A Three-Helix Minibinder on the Helical Face of Ribosomal Protein bL9

The surface considered here is one side of a long helix in the large ribosomal subunit protein bL9 from Campylobacterota, together with nearby loops and strand edges. This face of the helix is mixed in character. Small alanines leave shallow, greasy ground, an isoleucine adds a larger nonpolar patch, and glutamates and lysines supply charge of both signs. The loops beside it bring a lysine, a histidine and small residues. bL9 is a component of the large subunit of the bacterial ribosome.

The binder is a minibinder of 74 residues folded as three helices. Substitutions were made in it a few at a time, always on the best design so far, and a new design took over that role only if it was predicted to bind better. Structures and outcomes alike were computed, not measured; they are plausible, but no experiment has tested them.

Target sequence: MKVLLIKDVKNVGKAGEIKEVKDGYGQNFLVAKGYAKIATPKVVEEWKAEQERKAAEEAAEIERLTAEKAKIEAGTIRIEKPAAPIGIRGSVTNNDIAKAIKEQLGFEIDKHKVDLKKPIKSEGLHTVEIKLGHGINAAAKVDVVAVEG

Starting binder sequence: SSSKEDLKILKKLAKKFKKIKKKYKKAPPVEIEAFEQLMKRFKKGNLSPFQKKKILLTMRHLLKKMEEKIKEKQ

Predicted complex (target, then binder):
Amino acid sequence: MKVLLIKDVKNVGKAGEIKEVKDGYGQNFLVAKGYAKIATPKVVEEWKAEQERKAAEEAAEIERLTAEKAKIEAGTIRIEKPAAPIGIRGSVTNNDIAKAIKEQLGFEIDKHKVDLKKPIKSEGLHTVEIKLGHGINAAAKVDVVAVEG
Amino acid sequence: SSSKEDLKILKKLAKKFKKIKKKYKKAPPVEIEAFEQLMKRFKKGNLSPFQKKKILLTMRHLLKKMEEKIKEKQ
């Protein structure tokens, strides 16, 4: 029988391939377990249409993330912290940066996307990488300002 | 068999992309940068054949969107 693989199957093939297999193996394992579908013309056309739909959704998501990268990189993100005798009281965390992006740029990011290895404890300009997804990284310029409290 | 096919598709998409990109002499639209990001992901070489096919489909959709925008602007 001919089957359309919807998942990678070791020693059979990759997702999206049409393979000739023994009927028992095809029906009782590949199809029954959800690794494949019977490769009728209708099933193949429906699979292709679904892949096209998913690709369009991914294209839209990548466009959105690329626009967010452009907004992040277009300017400087200002974060205020209370002044100390030297520098600032406390530190700037990834959560502070995510909140500042929401407030100043108007979109939300998960704080875990902010690649900040150590909280920022000093005033001035810092560069912080934000891993937005799909291999899209933004170099955020963060200006930490000590303010009088 | 699929690796050589995928590379041929990429070359066709890249040629079409170059022609479309020439029509934007000022700041490039988001779709151009998005297409270039996908080309970088494809060339990294840590993708399965299925992932490569998905990237090629996504790149094709971006090209279609860019072509539609050019027609709308005349």
């Amino acid at each position: 029988m001919k089957v359309l693989l919807i998942k990678d199957v070791k020693n059979v093939g990759k997702a999206g391939e049409i393979k000739e297999v023994k009927d028992g193996y095809g029906q009782n394992f590949l199809v029954a377990k959800g690794y494949a579908k019977i490769a009728t013309p209708k099933v193949v056309e429906e699979w292709k249409a679904e892949q096209e739909r998913k690709a369009a959704e991914e294209a839209a998501e990548i466009e959105r993330l690329t626009a967010e990268k452009a907004k992040i990189e277009a300017g400087t993100i200002r974060i205020e912290k209370p002044a100390a005798p030297i520098g600032i009281r406390g530190s700037v965390t990834n959560n502070d940066i995510a909140k500042a992006i929401k407030e100043q740029l108007g979109f939300e990011i998960d704080k875990h996307k902010v690649d900040l290895k150590k909280p920022i404890k000093s005033e001035g300009l810092h560069t912080v990488e934000i891993k937005l997804g799909h291999g899209i990284n933004a170099a955020a310029k963060v200006d930490v300002v000590a303010v009088e409290g | 068999s699929s690796s050589k096919e995928d590379l041929k598709i990429l070359k066709k998409l890249a040629k079409k992309f170059k022609k479309i990109k020439k029509k934007y002499k000022k700041a490039p639209p988001v779709e151009i940068e998005a297409f270039e990001q996908l080309m970088k992901r494809f060339k990294k070489g840590n993708l399965s054949p299925f992932q490569k096919k998905k990237i090629l489909l996504t790149m094709r959709h971006l090209l279609k969107k860019m072509e539609e925008k050019i027609k709308e602007k005349q």

The starting design could not be placed on the target with any confidence, so what its original side chains did there is unknown.

The first design carried two substitutions, E to Q at position 31 in helix 2 and T to M at position 58 in helix 3. Scoring the pair suggested far better binding to the target, and the design became the best so far. With both in place the model settled on a pose. Binder Q31 hydrogen-bonded to target E63 and packed against it, while binder M58 lay over target A55, E58, A59 and I62. A plausible reason is that Q31 avoids setting one acid against another, and that M58 offers more nonpolar surface than threonine. The two changes came together, so their shares cannot be separated.

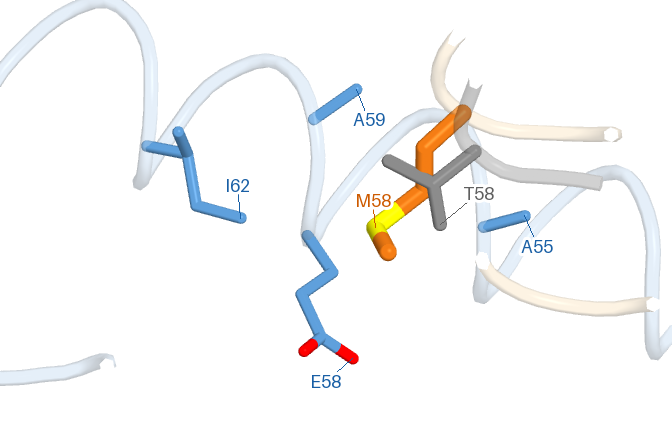
The substitution T to M at position 58, with the old binder side chain in gray, the new one in orange, and target residues A55, E58, A59 and I62 in blue. Each close-up shows one of several predicted models, with close polar atoms joined by dashes; the text counts only contacts that most of the models share.

The next design combined Y to F at position 24, in the loop after helix 1, with M to Q at position 58. Together these seemed to diminish the predicted affinity, and neither was kept. Position 24 had no steady contact with the target before or after. At position 58, glutamine still packed on target A55, E58 and A59 and gained a hydrogen bond to E58, but it lost the contact with I62. The likely inference is that a polar side chain suits this largely nonpolar patch less well than methionine.

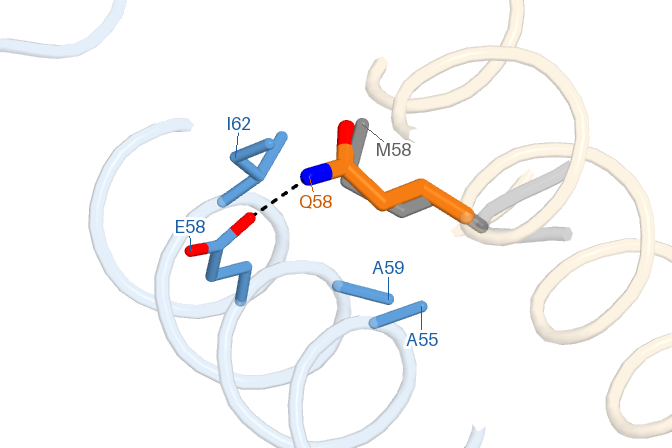
The substitution M to Q at position 58, shown with target residues A55, E58, A59 and I62.

Two substitutions in helix 3 followed, K to R at position 54 and L to F at position 62. The complex formed by the target and the binder bearing them was likely tighter than with the running best, and both were carried forward. Binder K54 had made a salt bridge with target E58. R54 kept it, added a hydrogen bond to target Q51 and packed on A55. L62 had only grazed target A59 and E63, whereas F62 packed on A59, I62 and E63. Binder K65 lost its packing on E63. Larger side chains that reach more of the target probably explain the gain, though the two changes were not tested apart.

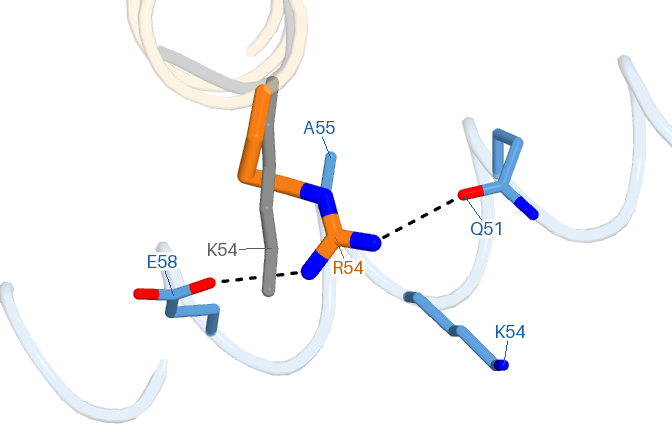
The substitution K to R at position 54, shown with target residues Q51, K54, A55 and E58.

The next design had K to Y at position 53 and K to E at position 73, both in helix 3. Scoring them suggested poorer binding to the target, and the best design so far stayed in place. Neither lysine had touched the target steadily. Y53 now packed on target W47 and Q51, and its neighbor F50 also packed on W47, while E73 remained without contact. The contacts therefore grew while the prediction worsened, and they do not explain the result.

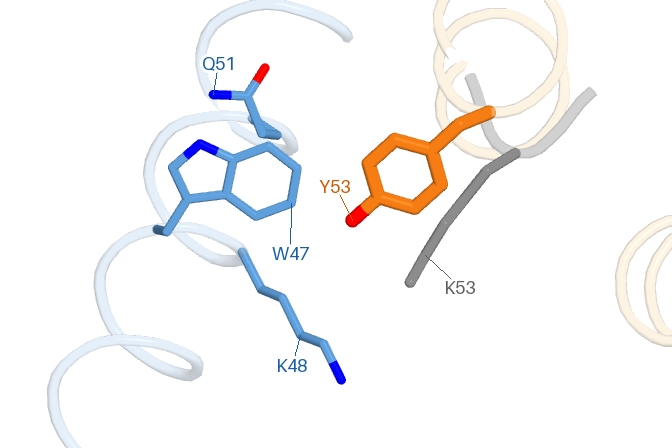
The substitution K to Y at position 53, shown with target residues W47, K48 and Q51.

Three substitutions came next: E to K at position 33 in helix 2, with M to F at position 58 and F to V at position 62 in helix 3. This combination seemed to diminish the predicted affinity severely, and it was set aside. Before the change, binder E33 packed on target T66, M58 covered A55, E58, A59 and I62, and F62 packed on A59, I62 and E63. Afterward the model could no longer place the binder reliably, so there are no new contacts to compare. One possible reason is that the altered sizes at 58 and 62 fitted the helix less well, but nothing here separates the three.

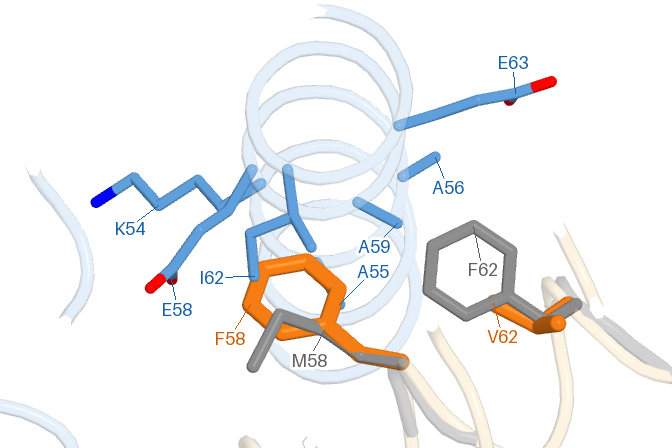
The substitutions M to F at position 58 and F to V at position 62, laid onto the pose of the earlier design, with target residues K54, A55, A56, E58, A59, I62 and E63.

In the following design, R became E at position 41 in helix 2 and L became R at position 57 in helix 3. The complex with the target was likely looser than with the running best, which was retained. Position 41 was a marginal contact either way: the arginine grazed target H134, and the glutamate grazed H134 and G135. L57 had packed on target Q51 and A55; R57 packed on Q51, E52 and A55 and formed a salt bridge with E52. Meanwhile binder R54 lost its hydrogen bond to Q51 and its packing on A55. The new salt bridge may have come at the neighbor's expense.

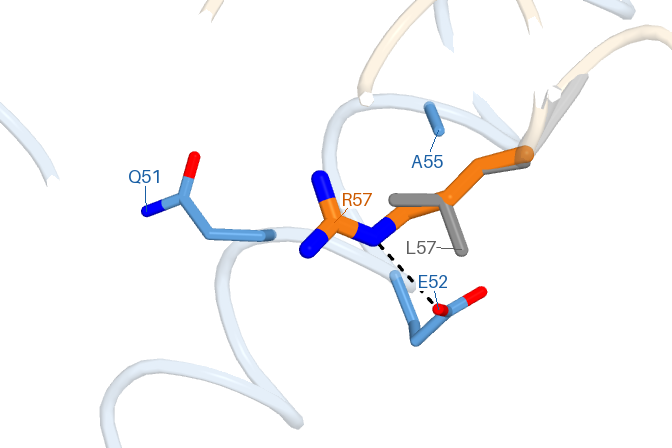
The substitution L to R at position 57, shown with target residues Q51, E52 and A55.

Next, E to K at position 33 was combined with L to A at position 57 and F to S at position 62. Scoring this trio suggested essentially unchanged binding to the target, so the best design so far was not replaced. On contacts alone the result is surprising. K33 and A57 only grazed target T66 and A55, S62 had no steady contact, and binder H61 lost its packing on A59. In return, binder A34 packed on target I62, E63 and T66. That shift may have offset the losses, which would mean the interface can partly rearrange around smaller side chains.

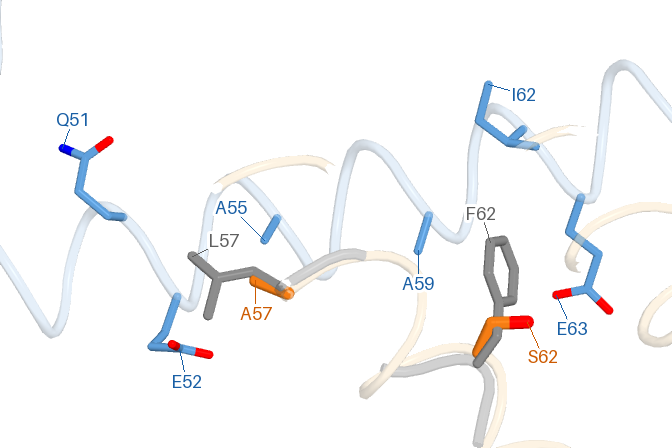
The substitutions L to A at position 57 and F to S at position 62, shown with target residues Q51, E52, A55, A59, I62 and E63.

The next design changed three positions in helix 2: Q to S at 31, Q to L at 37 and L to Y at 38. Together they seemed to diminish the predicted affinity severely, and none was kept. Q31 had hydrogen-bonded to target E63 and packed on it, while Q37 and L38 had only brushed G135 and I62. The new design had no dependable pose, so its contacts are unknown. Serine is shorter than glutamine and may not have reached E63, but the other two changes could also have contributed.

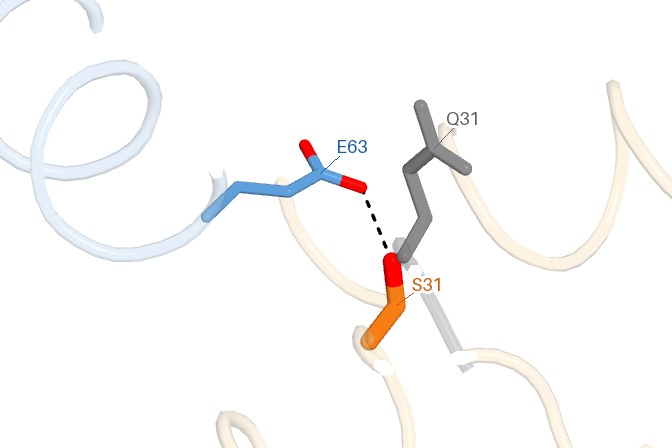
The substitution Q to S at position 31, shown with target residue E63.

Another design joined A to E at position 34 and R to Q at position 41, both in helix 2, with M to I at position 58. The complex it formed was likely far looser than with the running best, which was kept. E34 packed on target I62 and E63 and hydrogen-bonded to T66, but it also brought a negative charge close to that of E63. Binder V30 lost its packing on E63 and A67, and binder E33 lost T66. I58 kept A55, E58 and A59 but gave up I62, and position 41 still only brushed H134. Repulsion between the two acids is a reasonable suspect, though not an isolated one.

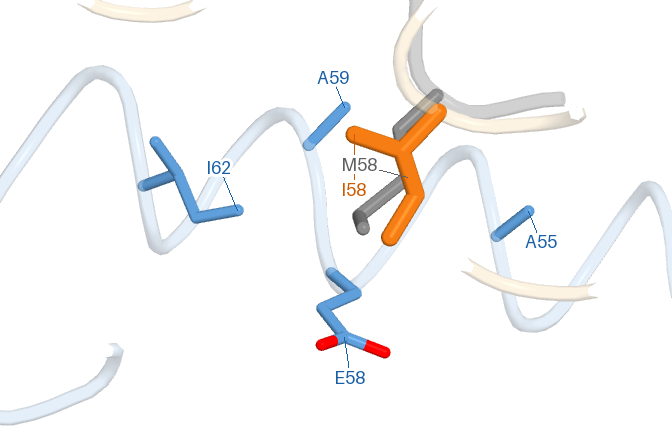
The substitution M to I at position 58, shown with target residues A55, E58, A59 and I62.

Two side chains were then cut back, V to A at position 30 in helix 2 and M to G at position 58 in helix 3. Scoring the pair suggested far poorer binding to the target, and the earlier residues were retained. V30 had packed on target E63, T66 and A67, and M58 on A55, E58, A59 and I62. The altered binder could not be placed with confidence. Losing nonpolar surface at both positions is the simplest explanation, but it does not show which loss mattered more.

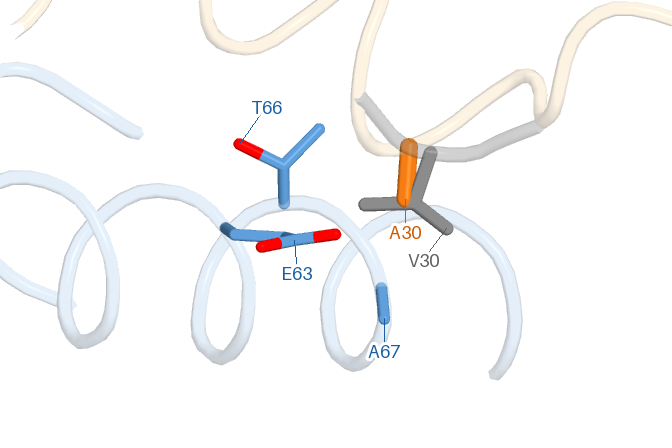
The substitution V to A at position 30, shown with target residues E63, T66 and A67.

The next design had R to Y at position 54 and F to I at position 62. These seemed to diminish the predicted affinity, and the best design so far stood. R54 had hydrogen-bonded to target Q51, packed on A55 and formed a salt bridge with E58. Y54 packed on K54, A55 and E58, with hydrogen bonds to E58 and to the backbone of K54. I62 kept only the packing on A59, losing I62 and E63 of the target, and binder H61 lost A59. Tyrosine is uncharged, so the salt bridge with E58 was gone, and this may have cost more than the new hydrogen bonds returned.

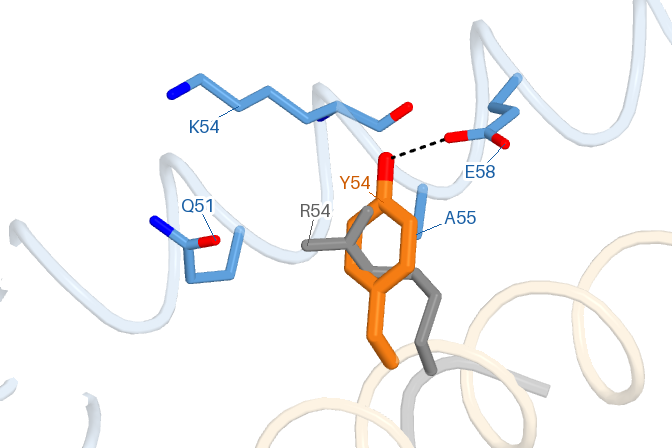
The substitution R to Y at position 54, shown with target residues Q51, K54, A55 and E58.

Both arginines facing the target were then replaced, R to L at position 41 and R to M at position 54. The complex was likely looser than with the running best, and the arginines stayed. L41 did pack on target H134, which R41 had only brushed. M54 packed on target K54 and A55 but lost both the hydrogen bond to Q51 and the salt bridge with E58. The loss of charge opposite E58 is a likely contributor.

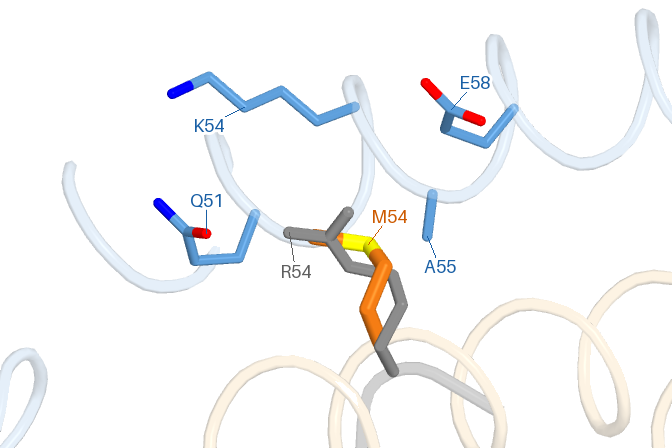
The substitution R to M at position 54, shown with target residues Q51, K54, A55 and E58.

A further design carried Q to L at position 37 in helix 2, with F to V at position 50 and H to I at position 61 in helix 3. Scoring it suggested better binding to the target, and all three substitutions were carried forward. L37 packed on target I136, where Q37 had only brushed G135. V50 packed on A15 in place of Q51, and I61 kept the packing on A56 and A59 that H61 had made. Elsewhere, binder E33 formed a salt bridge with target K69 and P49 packed on K14. There were costs too: V30 and Q31 lost packing on E63, and R54 lost its hydrogen bond to Q51 and came close to the like charge of K54. Added nonpolar contact, such as L37 against I136, may underlie the gain, but the three changes were not separated.

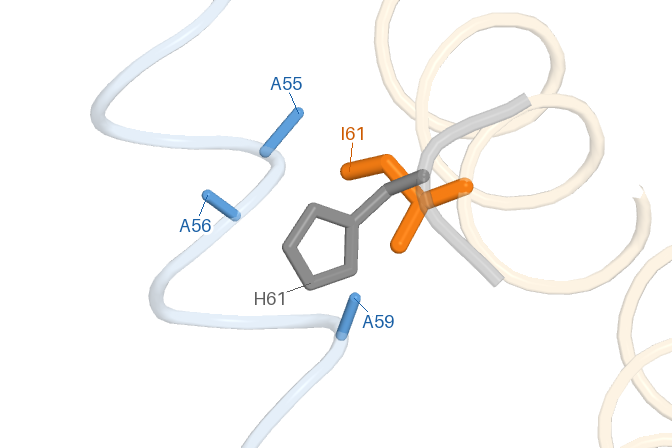
The substitution H to I at position 61, shown with target residues A55, A56 and A59.

The next design changed S to A at position 3 in helix 1 and E to K at position 67 in helix 3. The pair seemed to leave the predicted affinity intact, and the best design so far was not replaced. Neither position had steady contact with the target before or after, even though the second change reversed a charge. Distance from the interface probably accounts for the lack of effect.

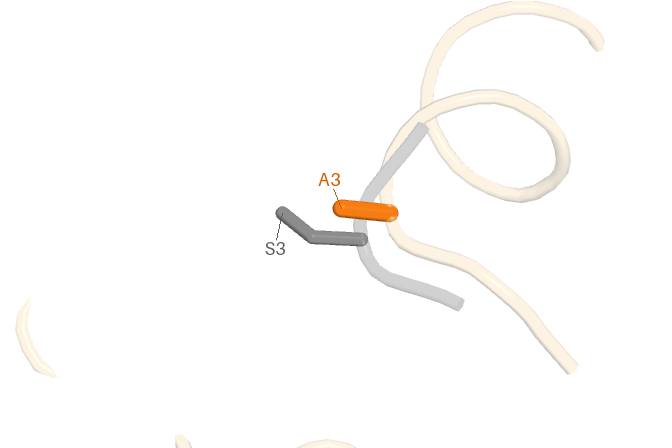
The substitution S to A at position 3, where no target residue lies close enough to be drawn.

Next came E to R at position 33 and L to M at position 57. The complex was likely looser than with the running best, and neither substitution was adopted. E33 had packed on target T66 and K69 and formed a salt bridge with K69; R33 only grazed T66. M57 kept Q51 and A55 but lost E52, while binder V30 regained packing on E63. Placing a positive charge where the target offers a lysine is the likelier problem, though the change at 57 came with it.

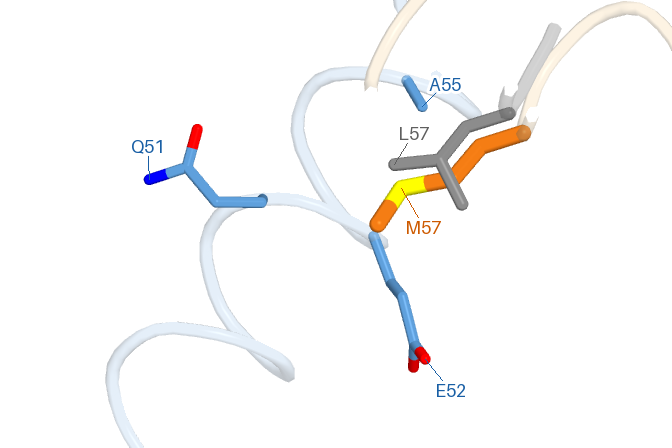
The substitution L to M at position 57, shown with target residues Q51, E52 and A55.

K to R at position 12 in helix 1 was then paired with P to L at position 28, in the loop before helix 2. Scoring them suggested no real change in binding to the target, and the best design so far remained. Neither position touched the target steadily in either form, which is probably why the prediction hardly moved.

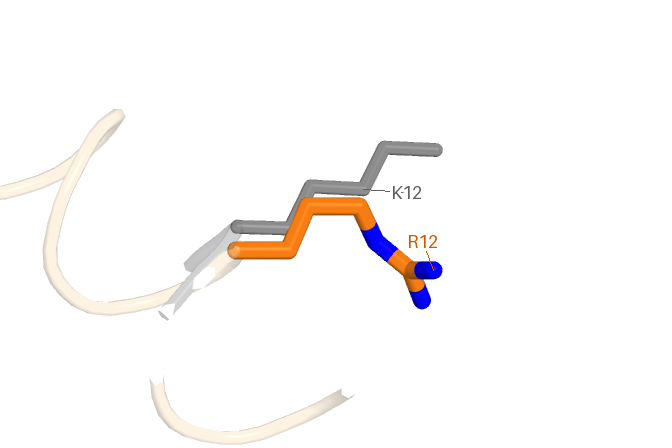
The substitution K to R at position 12, where no target residue lies close enough to be drawn.

The following design held K to S at position 22 in helix 1, S to T at position 48 in the loop before helix 3, and I to L at position 70 in helix 3. These seemed to leave the predicted affinity intact, and they were not carried forward. All three positions lacked steady target contact before and after, consistent with their small effect.

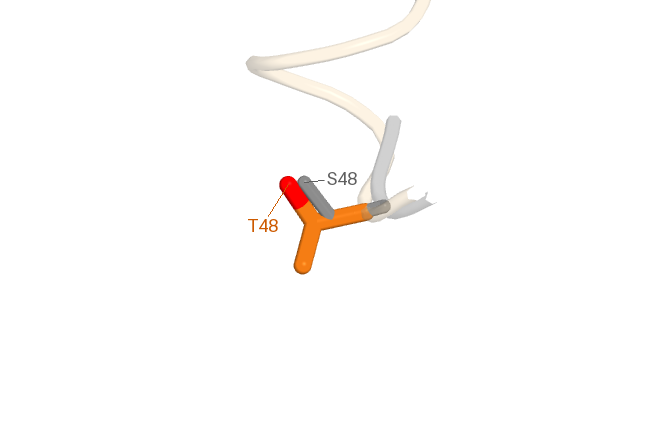
The substitution S to T at position 48, where no target residue lies close enough to be drawn.

Tyrosine then returned at position 53, replacing K, alongside S to M at position 2 and A to V at position 14. The complex was likely no different from the running best, which stayed. Positions 2 and 14 had no steady contact. Y53 packed on target W47, K48 and Q51, V50 packed on W47 and Q51, and R54 hydrogen-bonded to Q51. Against this, R54 lost its salt bridge with E58, and M58 lost I62. Gains at one end of the site may have been offset by losses along the helix.

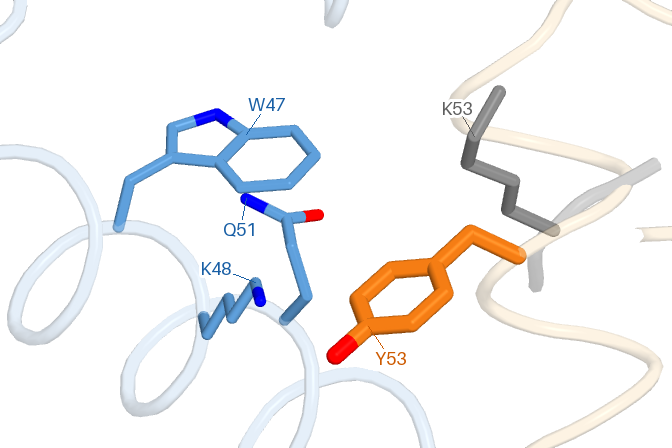
The substitution K to Y at position 53, shown with target residues W47, K48 and Q51.

Another design combined E to Q at position 33, P to D at position 49 and F to G at position 62. Scoring the three suggested poorer binding to the target, and the best design so far was unchanged. Q33 kept T66 but lost K69 and its salt bridge. D49 still packed on target K14 and added a salt bridge with it. G62 had no steady contact, having given up A59, I62 and E63. Binder R41 also lost a salt bridge with E58, and V50 lost A15. The salt bridge gained at K14 apparently did not make up for these losses.

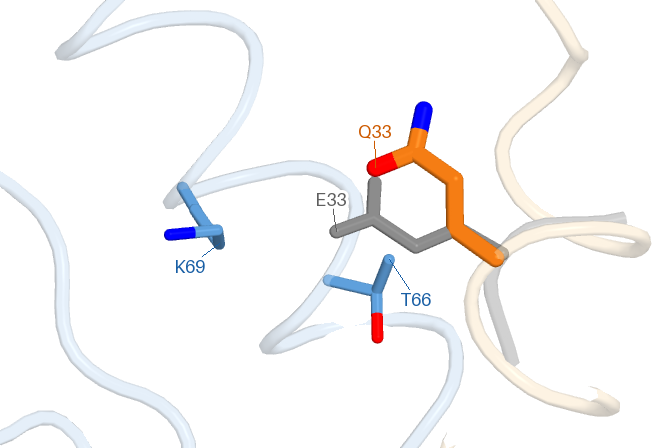
The substitution E to Q at position 33, shown with target residues T66 and K69.

The best design overall was therefore the one that brought in L37, V50 and I61, on top of Q31, M58, R54 and F62 from earlier rounds. It was predicted to bind far better than the starting design, and its modelled pose was confident.

Final binder sequence: SSSKEDLKILKKLAKKFKKIKKKYKKAPPVQIEAFELLMKRFKKGNLSPVQKKRILLMMRIFLKKMEEKIKEKQ

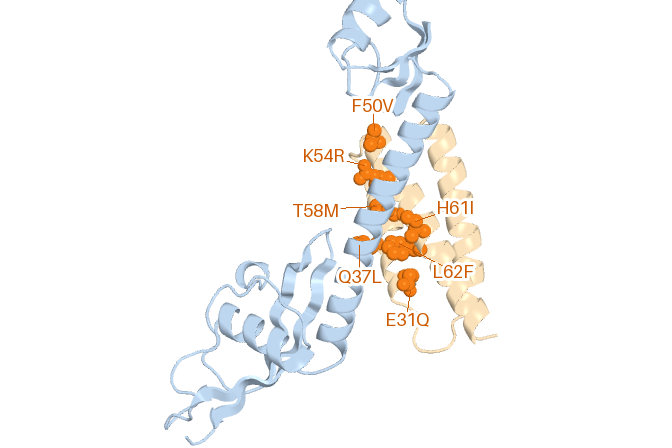
The whole final complex, with the target in pale blue, the binder in pale orange, and the side chains that differ from the starting design as orange spheres.

What this target appears to want is a nonpolar ridge on helix 3, flanked by well-placed charges. The clearest position is 58, where the predictions favor methionine over A55, E58, A59 and I62 of the target. Glutamine, phenylalanine, isoleucine and glycine all came with poorer predicted binding, and only the glutamine design lacked another change at a contacting position. Beside it, I61 packs on A56 and A59, and F62 on A59, I62 and E63. An aromatic at 62 is favored with less certainty, since one design with serine there held its own. Position 57 likewise favors leucine, though alanine was tolerated in that same design.

Charge should answer charge. The predictions favor arginine at position 54, opposite target E58; tyrosine and methionine there came with losses, always alongside another change. R41 also pairs with E58 in the final model, and every design that replaced it fared worse, again in company. On helix 2, E33 suits target K69, and glutamine at 31 can hydrogen-bond to E63 without adding a second acid. V30 packs on T66 and A67, and L37 on I136, so modest nonpolar side chains look suitable at both. At the edge, P49 and V50 rest on K14 and A15.

What to avoid follows from the same picture: an added acid near E63, as at position 34, a positive charge facing K69, and polar or very small side chains at position 58. Extra contact is not enough by itself, since tyrosine at position 53 reached W47 without any predicted benefit. Positions far from the target, including 3, 12, 22 and 70, had little predicted influence and are better chosen with folding and solubility in mind.